The target is the mRNA interferase RelE/StbE from Desulfovibrio, and the binder is a nanobody. Each chain is numbered sequentially.

Target sequence: MLKRRVTKDADKAIDKMPDKQFCQIYDAMEALRVNPEPEDSKELISNIRPKRRRKDIGEYRIIYWYDDECLYIDVIGKRNDKEVYKQAKRKGII

Starting nanobody sequence: QVQLQESGGGLVQPGGSLRLSCAASGTTFSLFDMGWYRQAPGKERELVASIISGKLTKYAESVEGRFTISRDNVKNTLYLQMNSLKPEDTAMYYCRDEFDGSWGQGTQVTVSS

Predicted structure:
């Protein structure tokens, strides 16, 4: 099972979530620690390394990557909101 | 590697209060999974309070209702508010980053009349 690091931006997004959505995101993060490439995840198209993946949970999208030891949660935001895209660009991961 | 420094310990009378701080440096990640531990002389280090997944808090039974863990990610600081202190709370208090197991150097709390 992978360890977990969360960026401050992703933590802020989690902090703002209602309890139902937090439980869904918590469960998704725990599942990603066991299997970081579930069938419903997708690799992002980018020249930036390491390659990031996305996983959608309800109205939210998690942008993440992983190595042999750790799951890294870079951005969490609403799937249809430009905010996830803006954050990813600011972080240089796309 | 996270570097942790505790402060705010001291000598206090029973029934008094103290607020411990743990300043974190050397990381750009969130203080997402963090804990306070304590060790009295001759005893094993024990968990006092933790924050898990940024939101979930847990407390040792002996301190529940008296101690409150909190954090400020802007200041990169973890806090422990300790109220209604008892002589049995006397110990060296340590903060820990639960991700990589890093410890602070500790701050002494002594509760004595």
């Amino acid at each position: 099972m992978l360890k977990r690091r969360v960026t401050k931006d992703a933590d802020k997004a989690i902090d703002k979530m209602p309890d139902k959505q937090f439980c869904q995101i918590y469960d998704a993060m725990e599942a990603l620690r066991v299997n970081p490439e579930p069938e419903d995840s997708k690799e992002l198209i980018s020249n930036i390394r390491p390659k990031r993946r996305r996983k959608d949970i309800g109205e939210y999208r998690i942008i993440y990557w992983y190595d042999d030891e750790c799951l890294y949660i870079d951005v969490i935001g609403k799937r249809n909101d430009k905010e996830v895209y803006k954050q990813a660009k600011r972080k240089g991961i796309i | 590697q996270v570097q942790l420094q505790e402060s705010g310990g001291g000598l206090v009378q029973p029934g008094g209060s103290l607020r411990l701080s743990c300043a974190a440096s050397g990381t750009t990640f969130s203080l997402f999974d963090m804990g306070w531990y304590r060790q009295a002389p001759g005893k094993e280090r024990e968990l006092v309070a933790s924050i898990i997944s940024g939101k979930l808090t847990k407390y040792a039974e002996s301190v529940e209702g008296r101690f409150t863990i909190s954090r400020d990610n802007v200041k990169n600081t973890l806090y422990l508010q300790m109220n209604s202190l008892k002589p049995e709370d006397t110990a060296m208090y340590y903060c820990r980053d639960e991700f990589d197991g890093s410890w602070g150097q500790g701050t002494q709390v002594t509760v004595s009349s």

All structures and binding outcomes below are computed estimates, not measurements, and only experiments could confirm them.

## Trial 1: F29->Y

The first substitution is F29->Y, in CDR1 of the binder. In the starting design, F29 packs against R5, V6, T7 and Y72 of the target.

Variant F29->Y is predicted to behave as an improved binder, by a plain margin, and it becomes the running best. Y29 keeps all four of those neighbors, so the contacts themselves do not explain the gain. Tyrosine retains the aromatic ring and adds a hydroxyl, which may suit a surface that mixes polar and nonpolar groups.

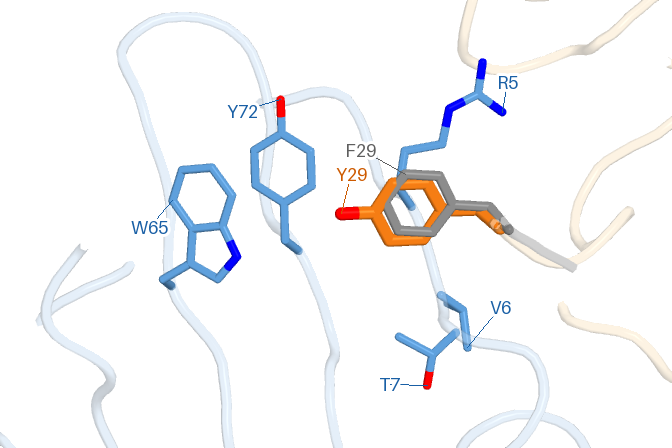
Close-up of F29->Y, with the old side chain in gray, the new one in orange and target residues R5, V6, T7, W65 and Y72 in blue. Only one of the repeated predictions is pictured each time, with dashes for its possible hydrogen bonds; the text counts only contacts that most of the models share.

## Trial 2: F99->R

This trial moves to CDR3, where the binder's F99 packs on target residues K3, R4 and R33. The substitution is F99->R.

With F99->R on the binder, predicted affinity is about matched to the running best, so the substitution is not carried forward. R99 forms a modelled salt bridge with target E30 and a hydrogen bond to Y26, but it also sits near the like-charged R4 and R33. Elsewhere, binder D100 gains a salt bridge with K3, while S30 loses its hydrogen bond to the backbone of V6. Attraction and repulsion may roughly cancel.

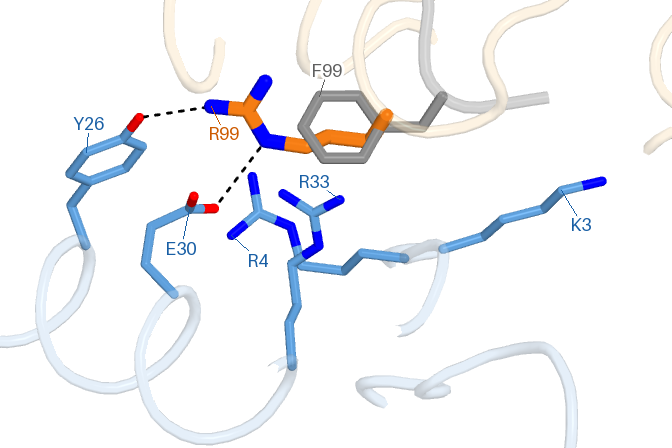
Close-up of F99->R beside target residues K3, R4, Y26, E30 and R33.

## Trial 3: K55->I

K55 lies in CDR2. Its side chain hydrogen-bonds to the target backbone at I14 and M17 and packs on I14, D15 and F22. The substitution is K55->I.

Against the target, the K55->I variant is predicted to perform worse than the running best, which stays in place. I55 keeps only the packing on F22. Isoleucine is nonpolar and cannot replace the lost hydrogen bonds, which probably accounts for the decline.

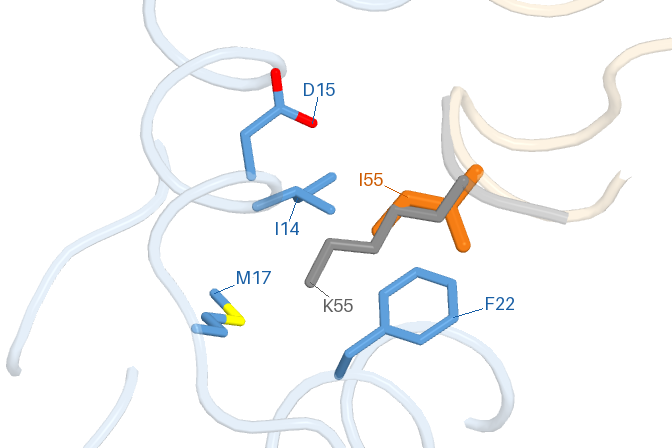
Close-up of K55->I beside target residues I14, D15, M17 and F22.

## Trial 4: F32->P

F32, in CDR1, packs on R4, V6, D11, I14 and M29 of the target, a largely nonpolar set with charged residues at its edge. The substitution is F32->P.

Variant F32->P is predicted to behave as a badly compromised binder, and the running best is unchanged. The model does not place P32 reliably, so no new contacts can be read from it. Proline is smaller and has no aromatic ring, so it probably cannot fill the space that phenylalanine occupies.

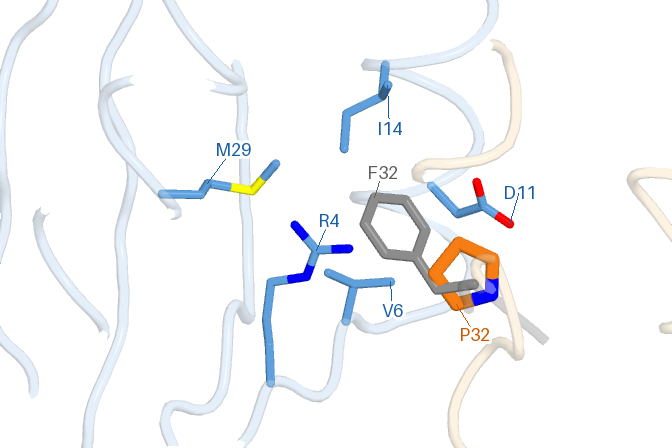
Close-up of F32->P beside target residues R4, V6, D11, I14 and M29.

## Trial 5: F32->D

The same position is tried again, with F32 of the running best still packing on target residues R4, V6, D11, I14 and M29. The substitution is F32->D.

With F32->D on the binder, predicted affinity is greatly decreased relative to the running best, which is kept. Again the modelled position is too uncertain to interpret. A negative charge is a likely misfit among V6, I14 and M29, and close to the acidic D11.

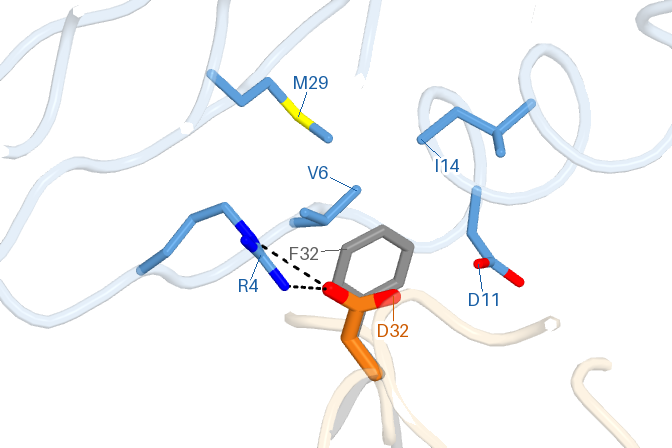
Close-up of F32->D beside target residues R4, V6, D11, I14 and M29.

## Trial 6: S53->K

S53, in CDR2, hydrogen-bonds to target R4 and packs on F22 and Y26. The substitution is S53->K.

Against the target, the S53->K variant is predicted to perform worse than the running best, so serine stays. K53 still packs on F22 and Y26 but loses the hydrogen bond to R4. Binder S30 also loses its hydrogen bond to the backbone of V6. These two losses are the likeliest reason for the drop.

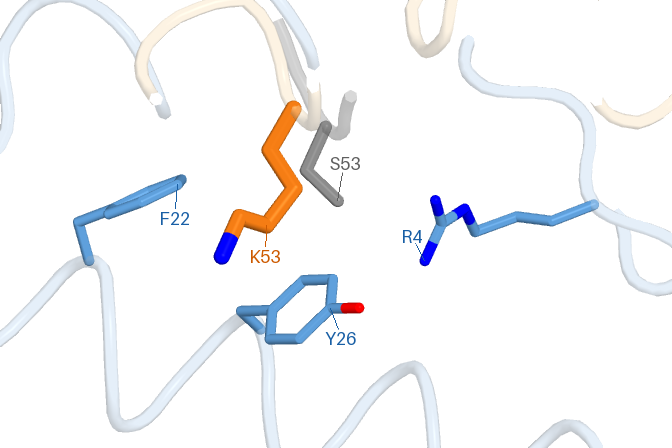
Close-up of S53->K beside target residues R4, F22 and Y26.

## Trial 7: F32->Y

Here the substitution is F32->Y, a much milder change: the ring remains and a hydroxyl is added. The old F32 packs on target residues R4, V6, D11, I14 and M29.

Variant F32->Y is nonetheless predicted to behave as a severely compromised binder, and it is set aside. Y32 has no trustworthy modelled placement, so the cause stays uncertain. One inference is that the site has little room, or little use, for an extra polar group.

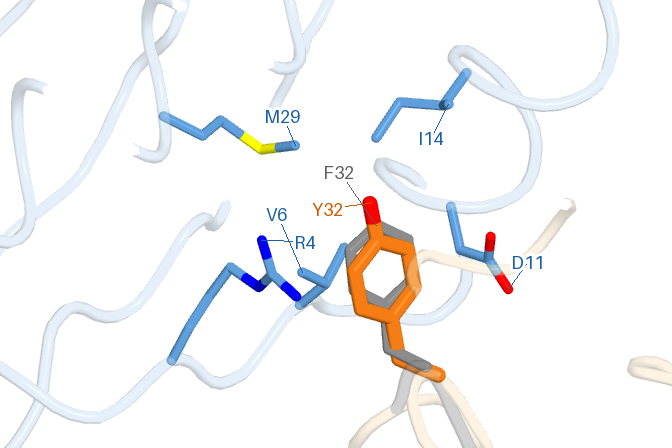
Close-up of F32->Y beside target residues R4, V6, D11, I14 and M29.

## Trial 8: F99->Y

Back in CDR3, F99 packs on target residues K3, R4 and R33. The substitution is F99->Y.

With F99->Y on the binder, predicted affinity is about matched to the running best, and phenylalanine is retained. Y99 packs on R4 and R33 and gains a hydrogen bond to E30, but it gives up the contact with K3. The new polar contact may simply offset the lost packing.

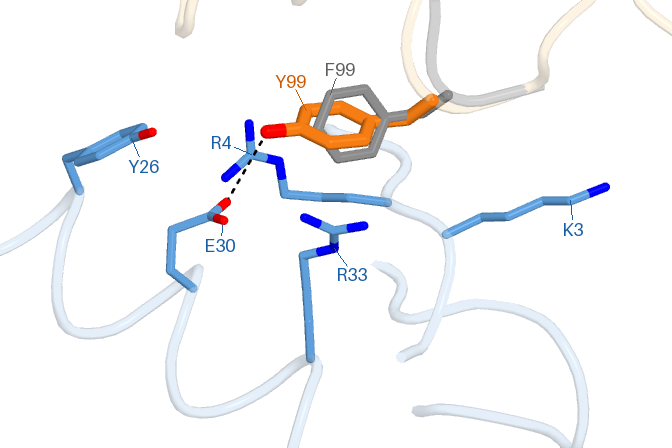
Close-up of F99->Y beside target residues K3, R4, Y26, E30 and R33.

## Trial 9: S53->D

S53 still hydrogen-bonds to target R4 and packs on F22 and Y26. The substitution is S53->D.

Against the target, the S53->D variant is predicted to perform far worse than the running best, which does not change. The model gives no reliable position for D53. An acidic group near R4 might have been expected to help, so the contacts leave this result unexplained.

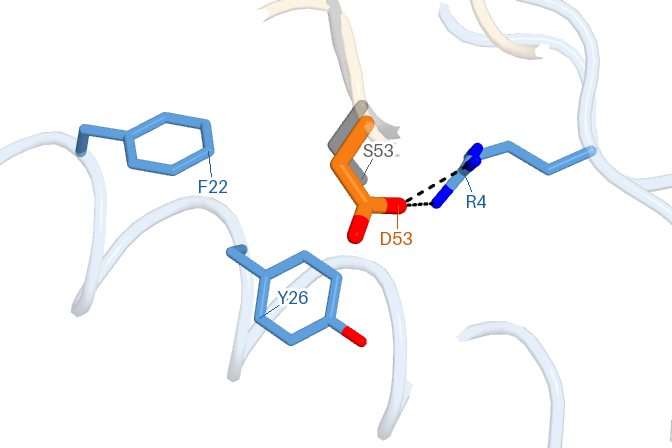
Close-up of S53->D beside target residues R4, F22 and Y26.

## Trial 10: D33->E

In CDR1, D33 forms a salt bridge with target R4. The substitution is D33->E, which keeps the charge and lengthens the side chain.

Variant D33->E is predicted to behave as a greatly improved binder, and it becomes the running best. E33 keeps the salt bridge and adds a hydrogen bond to Y26 and packing against it. Nearby, binder F32 now packs on Y26, and I52 on F22 and Y26. Some contacts disappear: S30 with the V6 backbone, S53 with Y26, and D97 with R5. The longer reach to Y26 is the probable benefit.

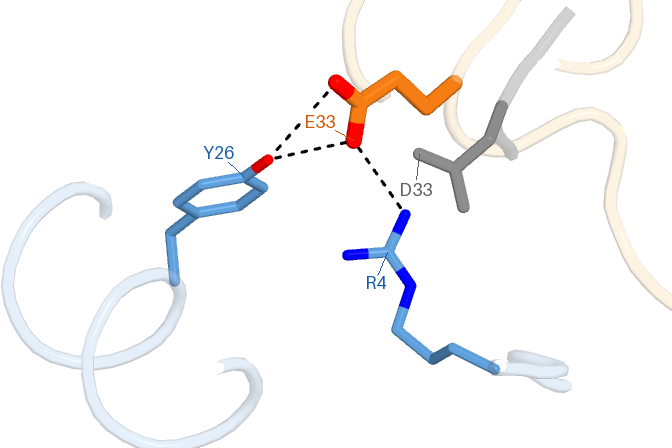
Close-up of D33->E beside target residues R4 and Y26.

## Trial 11: S30->L

S30, in CDR1, forms a backbone-to-backbone hydrogen bond with target V6, hydrogen-bonds to D11, and packs on K8 and D11. The substitution is S30->L.

With S30->L on the binder, predicted affinity is greatly decreased relative to the running best, so serine is kept. L30 is not confidently placed. Leucine is bulkier and nonpolar, a likely poor match for the charged K8 and D11.

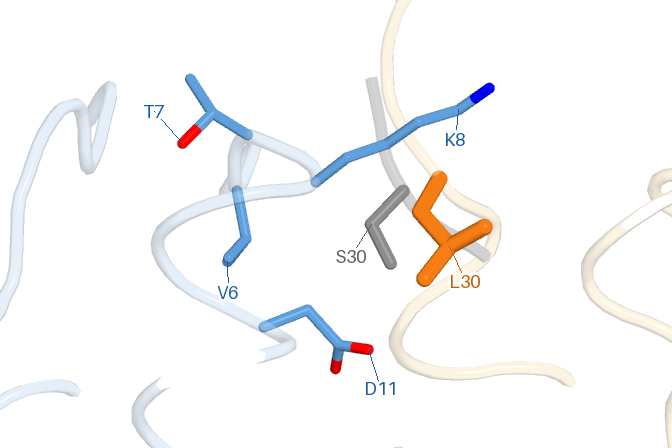
Close-up of S30->L beside target residues V6, T7, K8 and D11.

## Trial 12: F32->M

In the current running best, F32 packs on R4, V6, D11, I14, Y26 and M29 of the target. The substitution is F32->M.

Against the target, the F32->M variant is predicted to perform worse than the running best, and phenylalanine remains. M32 keeps every neighbor except R4. Around it, binder N73 and N76 lose their hydrogen bonds to K8, while V74 gains one through its backbone. Methionine is nonpolar but lacks the aromatic ring, which may be what the site misses.

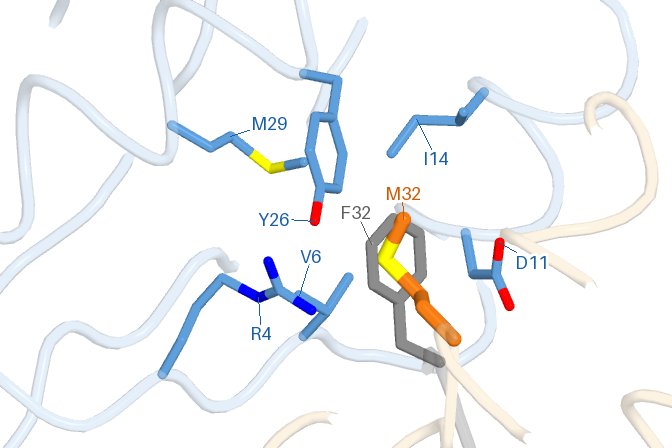
Close-up of F32->M beside target residues R4, V6, D11, I14, Y26 and M29.

## Trial 13: S53->G

With E33 in place, S53 hydrogen-bonds to target D11. The substitution is S53->G, which removes the side chain.

Variant S53->G is predicted to behave as a compromised binder and is not carried forward. G53 makes only faint contact with D11, D15 and F22. Salt bridges appear between binder R71 and D15 and between D97 and R5, but E33 loses its packing on Y26 and sits near the like-charged E30. The missing serine hydrogen bond is a likely contributor.

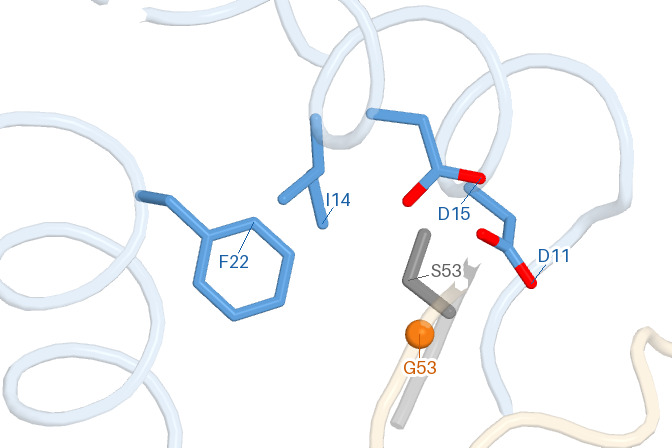
Close-up of S53->G beside target residues D11, I14, D15 and F22.

## Trial 14: E33->Y

E33 now holds a salt bridge with target R4, and a hydrogen bond and packing with Y26. The substitution is E33->Y.

With E33->Y on the binder, predicted affinity is decreased relative to the running best, so glutamate stays. Y33 has only slight contact with Y26, and binder F32 no longer packs on R4. D97 regains its salt bridge with R5 and D100 packs on K3, evidently without making up the difference. Loss of the negative charge facing R4 is the likely cause.

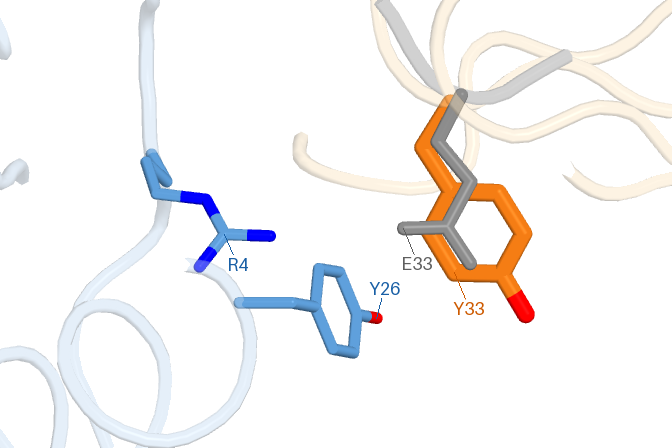
Close-up of E33->Y beside target residues R4 and Y26.

## Trial 15: E33->M

The same glutamate, with its contacts to target R4 and Y26, is replaced once more. The substitution is E33->M.

Against the target, the E33->M variant is predicted to perform far worse than the running best, which is retained. M33 only grazes Y26, although D97 again pairs with R5. Methionine has neither charge nor a hydrogen-bonding group to offer R4, a probable reason for the fall.

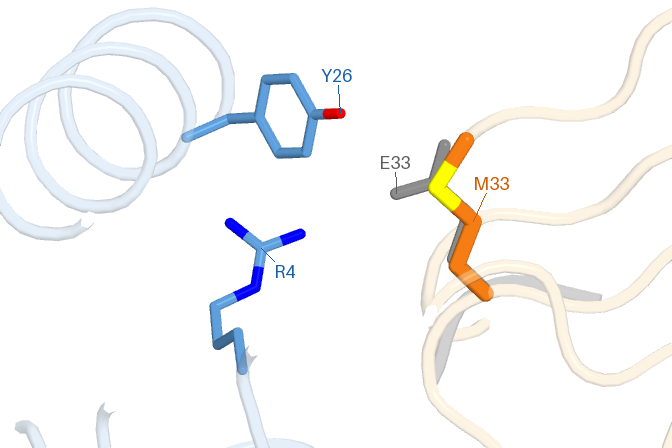
Close-up of E33->M beside target residues R4 and Y26.

## Trial 16: T28->Y

T28 sits at the edge of CDR1, in marginal contact with target K8. The substitution is T28->Y.

Variant T28->Y is predicted to behave as a compromised binder, and threonine is kept. Y28 touches K8 no more firmly than before, and binder D100 gains packing on R5. Nothing in these contacts explains the loss.

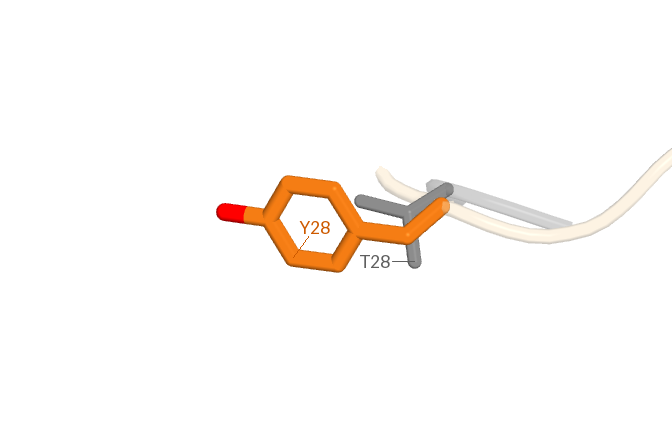
Close-up of T28->Y, where no target residue lies close enough to be drawn.

## Trial 17: D100->N

D100, in CDR3, forms a salt bridge with target R5. The substitution is D100->N, which removes the charge but keeps a similar size.

With D100->N on the binder, predicted affinity is about matched to the running best, so aspartate stays. N100 packs on R5 and hydrogen-bonds to the backbone of R4. That new bond may compensate for the lost salt bridge.

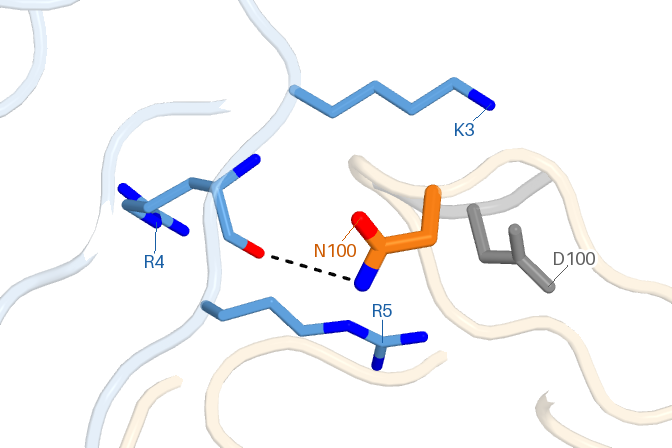
Close-up of D100->N beside target residues K3, R4 and R5.

## Trial 18: F99->N

In the running best, F99 packs on target residues R4, E30 and R33. The substitution is F99->N.

Against the target, the F99->N variant is predicted to perform far better than the running best and replaces it. N99 packs on R4 and hydrogen-bonds to it through both side chain and backbone, while contact with E30 and R33 ends. Binder D100 also packs on K3 and R5. A small polar side chain may suit this charged area better than a large one.

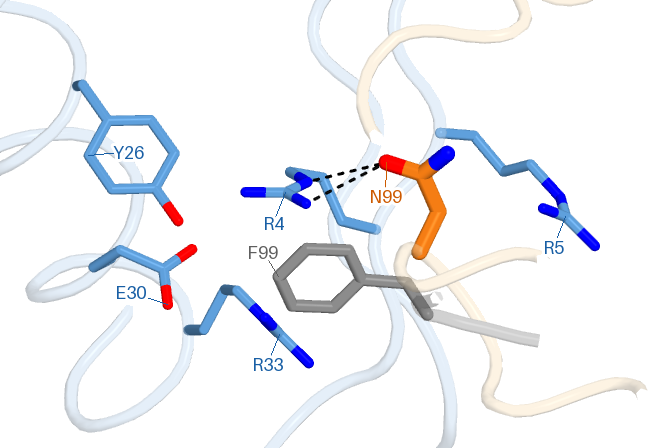
Close-up of F99->N beside target residues R4, R5, Y26, E30 and R33.

## The overall best design

The overall best is the design from this last trial, carrying F29->Y, D33->E and F99->N. It is predicted to bind far better than the starting nanobody.

Final nanobody sequence: QVQLQESGGGLVQPGGSLRLSCAASGTTYSLFEMGWYRQAPGKERELVASIISGKLTKYAESVEGRFTISRDNVKNTLYLQMNSLKPEDTAMYYCRDENDGSWGQGTQVTVSS

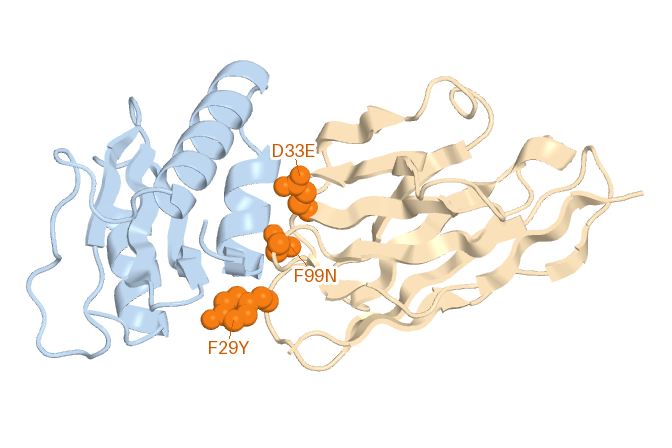
The whole final complex, with the target in pale blue, the binder in pale orange and the side chains that differ from the start (Y29, E33 and N99) as orange spheres.

## What this target wants from a binder

The predictions favor a binder that matches a mixed surface: basic R4, R5 and K8, acidic D11, and nonpolar or aromatic residues such as V6, I14, F22, Y26 and M29.

Position 32 carries the nonpolar center and favors phenylalanine. Proline, aspartate and even tyrosine are predicted to be far worse, and methionine worse. Position 33 favors a long acidic side chain that reaches both R4 and Y26; aspartate is shorter, and tyrosine and methionine lose the charge. Position 29 favors an aromatic residue, with tyrosine ahead of phenylalanine for reasons the contacts do not show.

Positions 30 and 53 favor serine. Leucine at 30 is predicted to be very harmful, as is aspartate at 53, where lysine and glycine also lose ground. Position 55 favors lysine, which can hydrogen-bond to the target backbone, over isoleucine.

In CDR3, position 99 favors asparagine. Phenylalanine, tyrosine and arginine there rank about equally, so polarity alone is not enough. Position 100 accepts aspartate or asparagine. Binder residues R71, N73, N76 and D97 also make modelled polar contacts, but none was substituted, so their importance is untested.

The predictions advise against polar additions at position 32, loss of the acid at 33, and bulky nonpolar side chains at 30. Position 28 is a reminder that a substitution with almost no contact can still be predicted to hurt.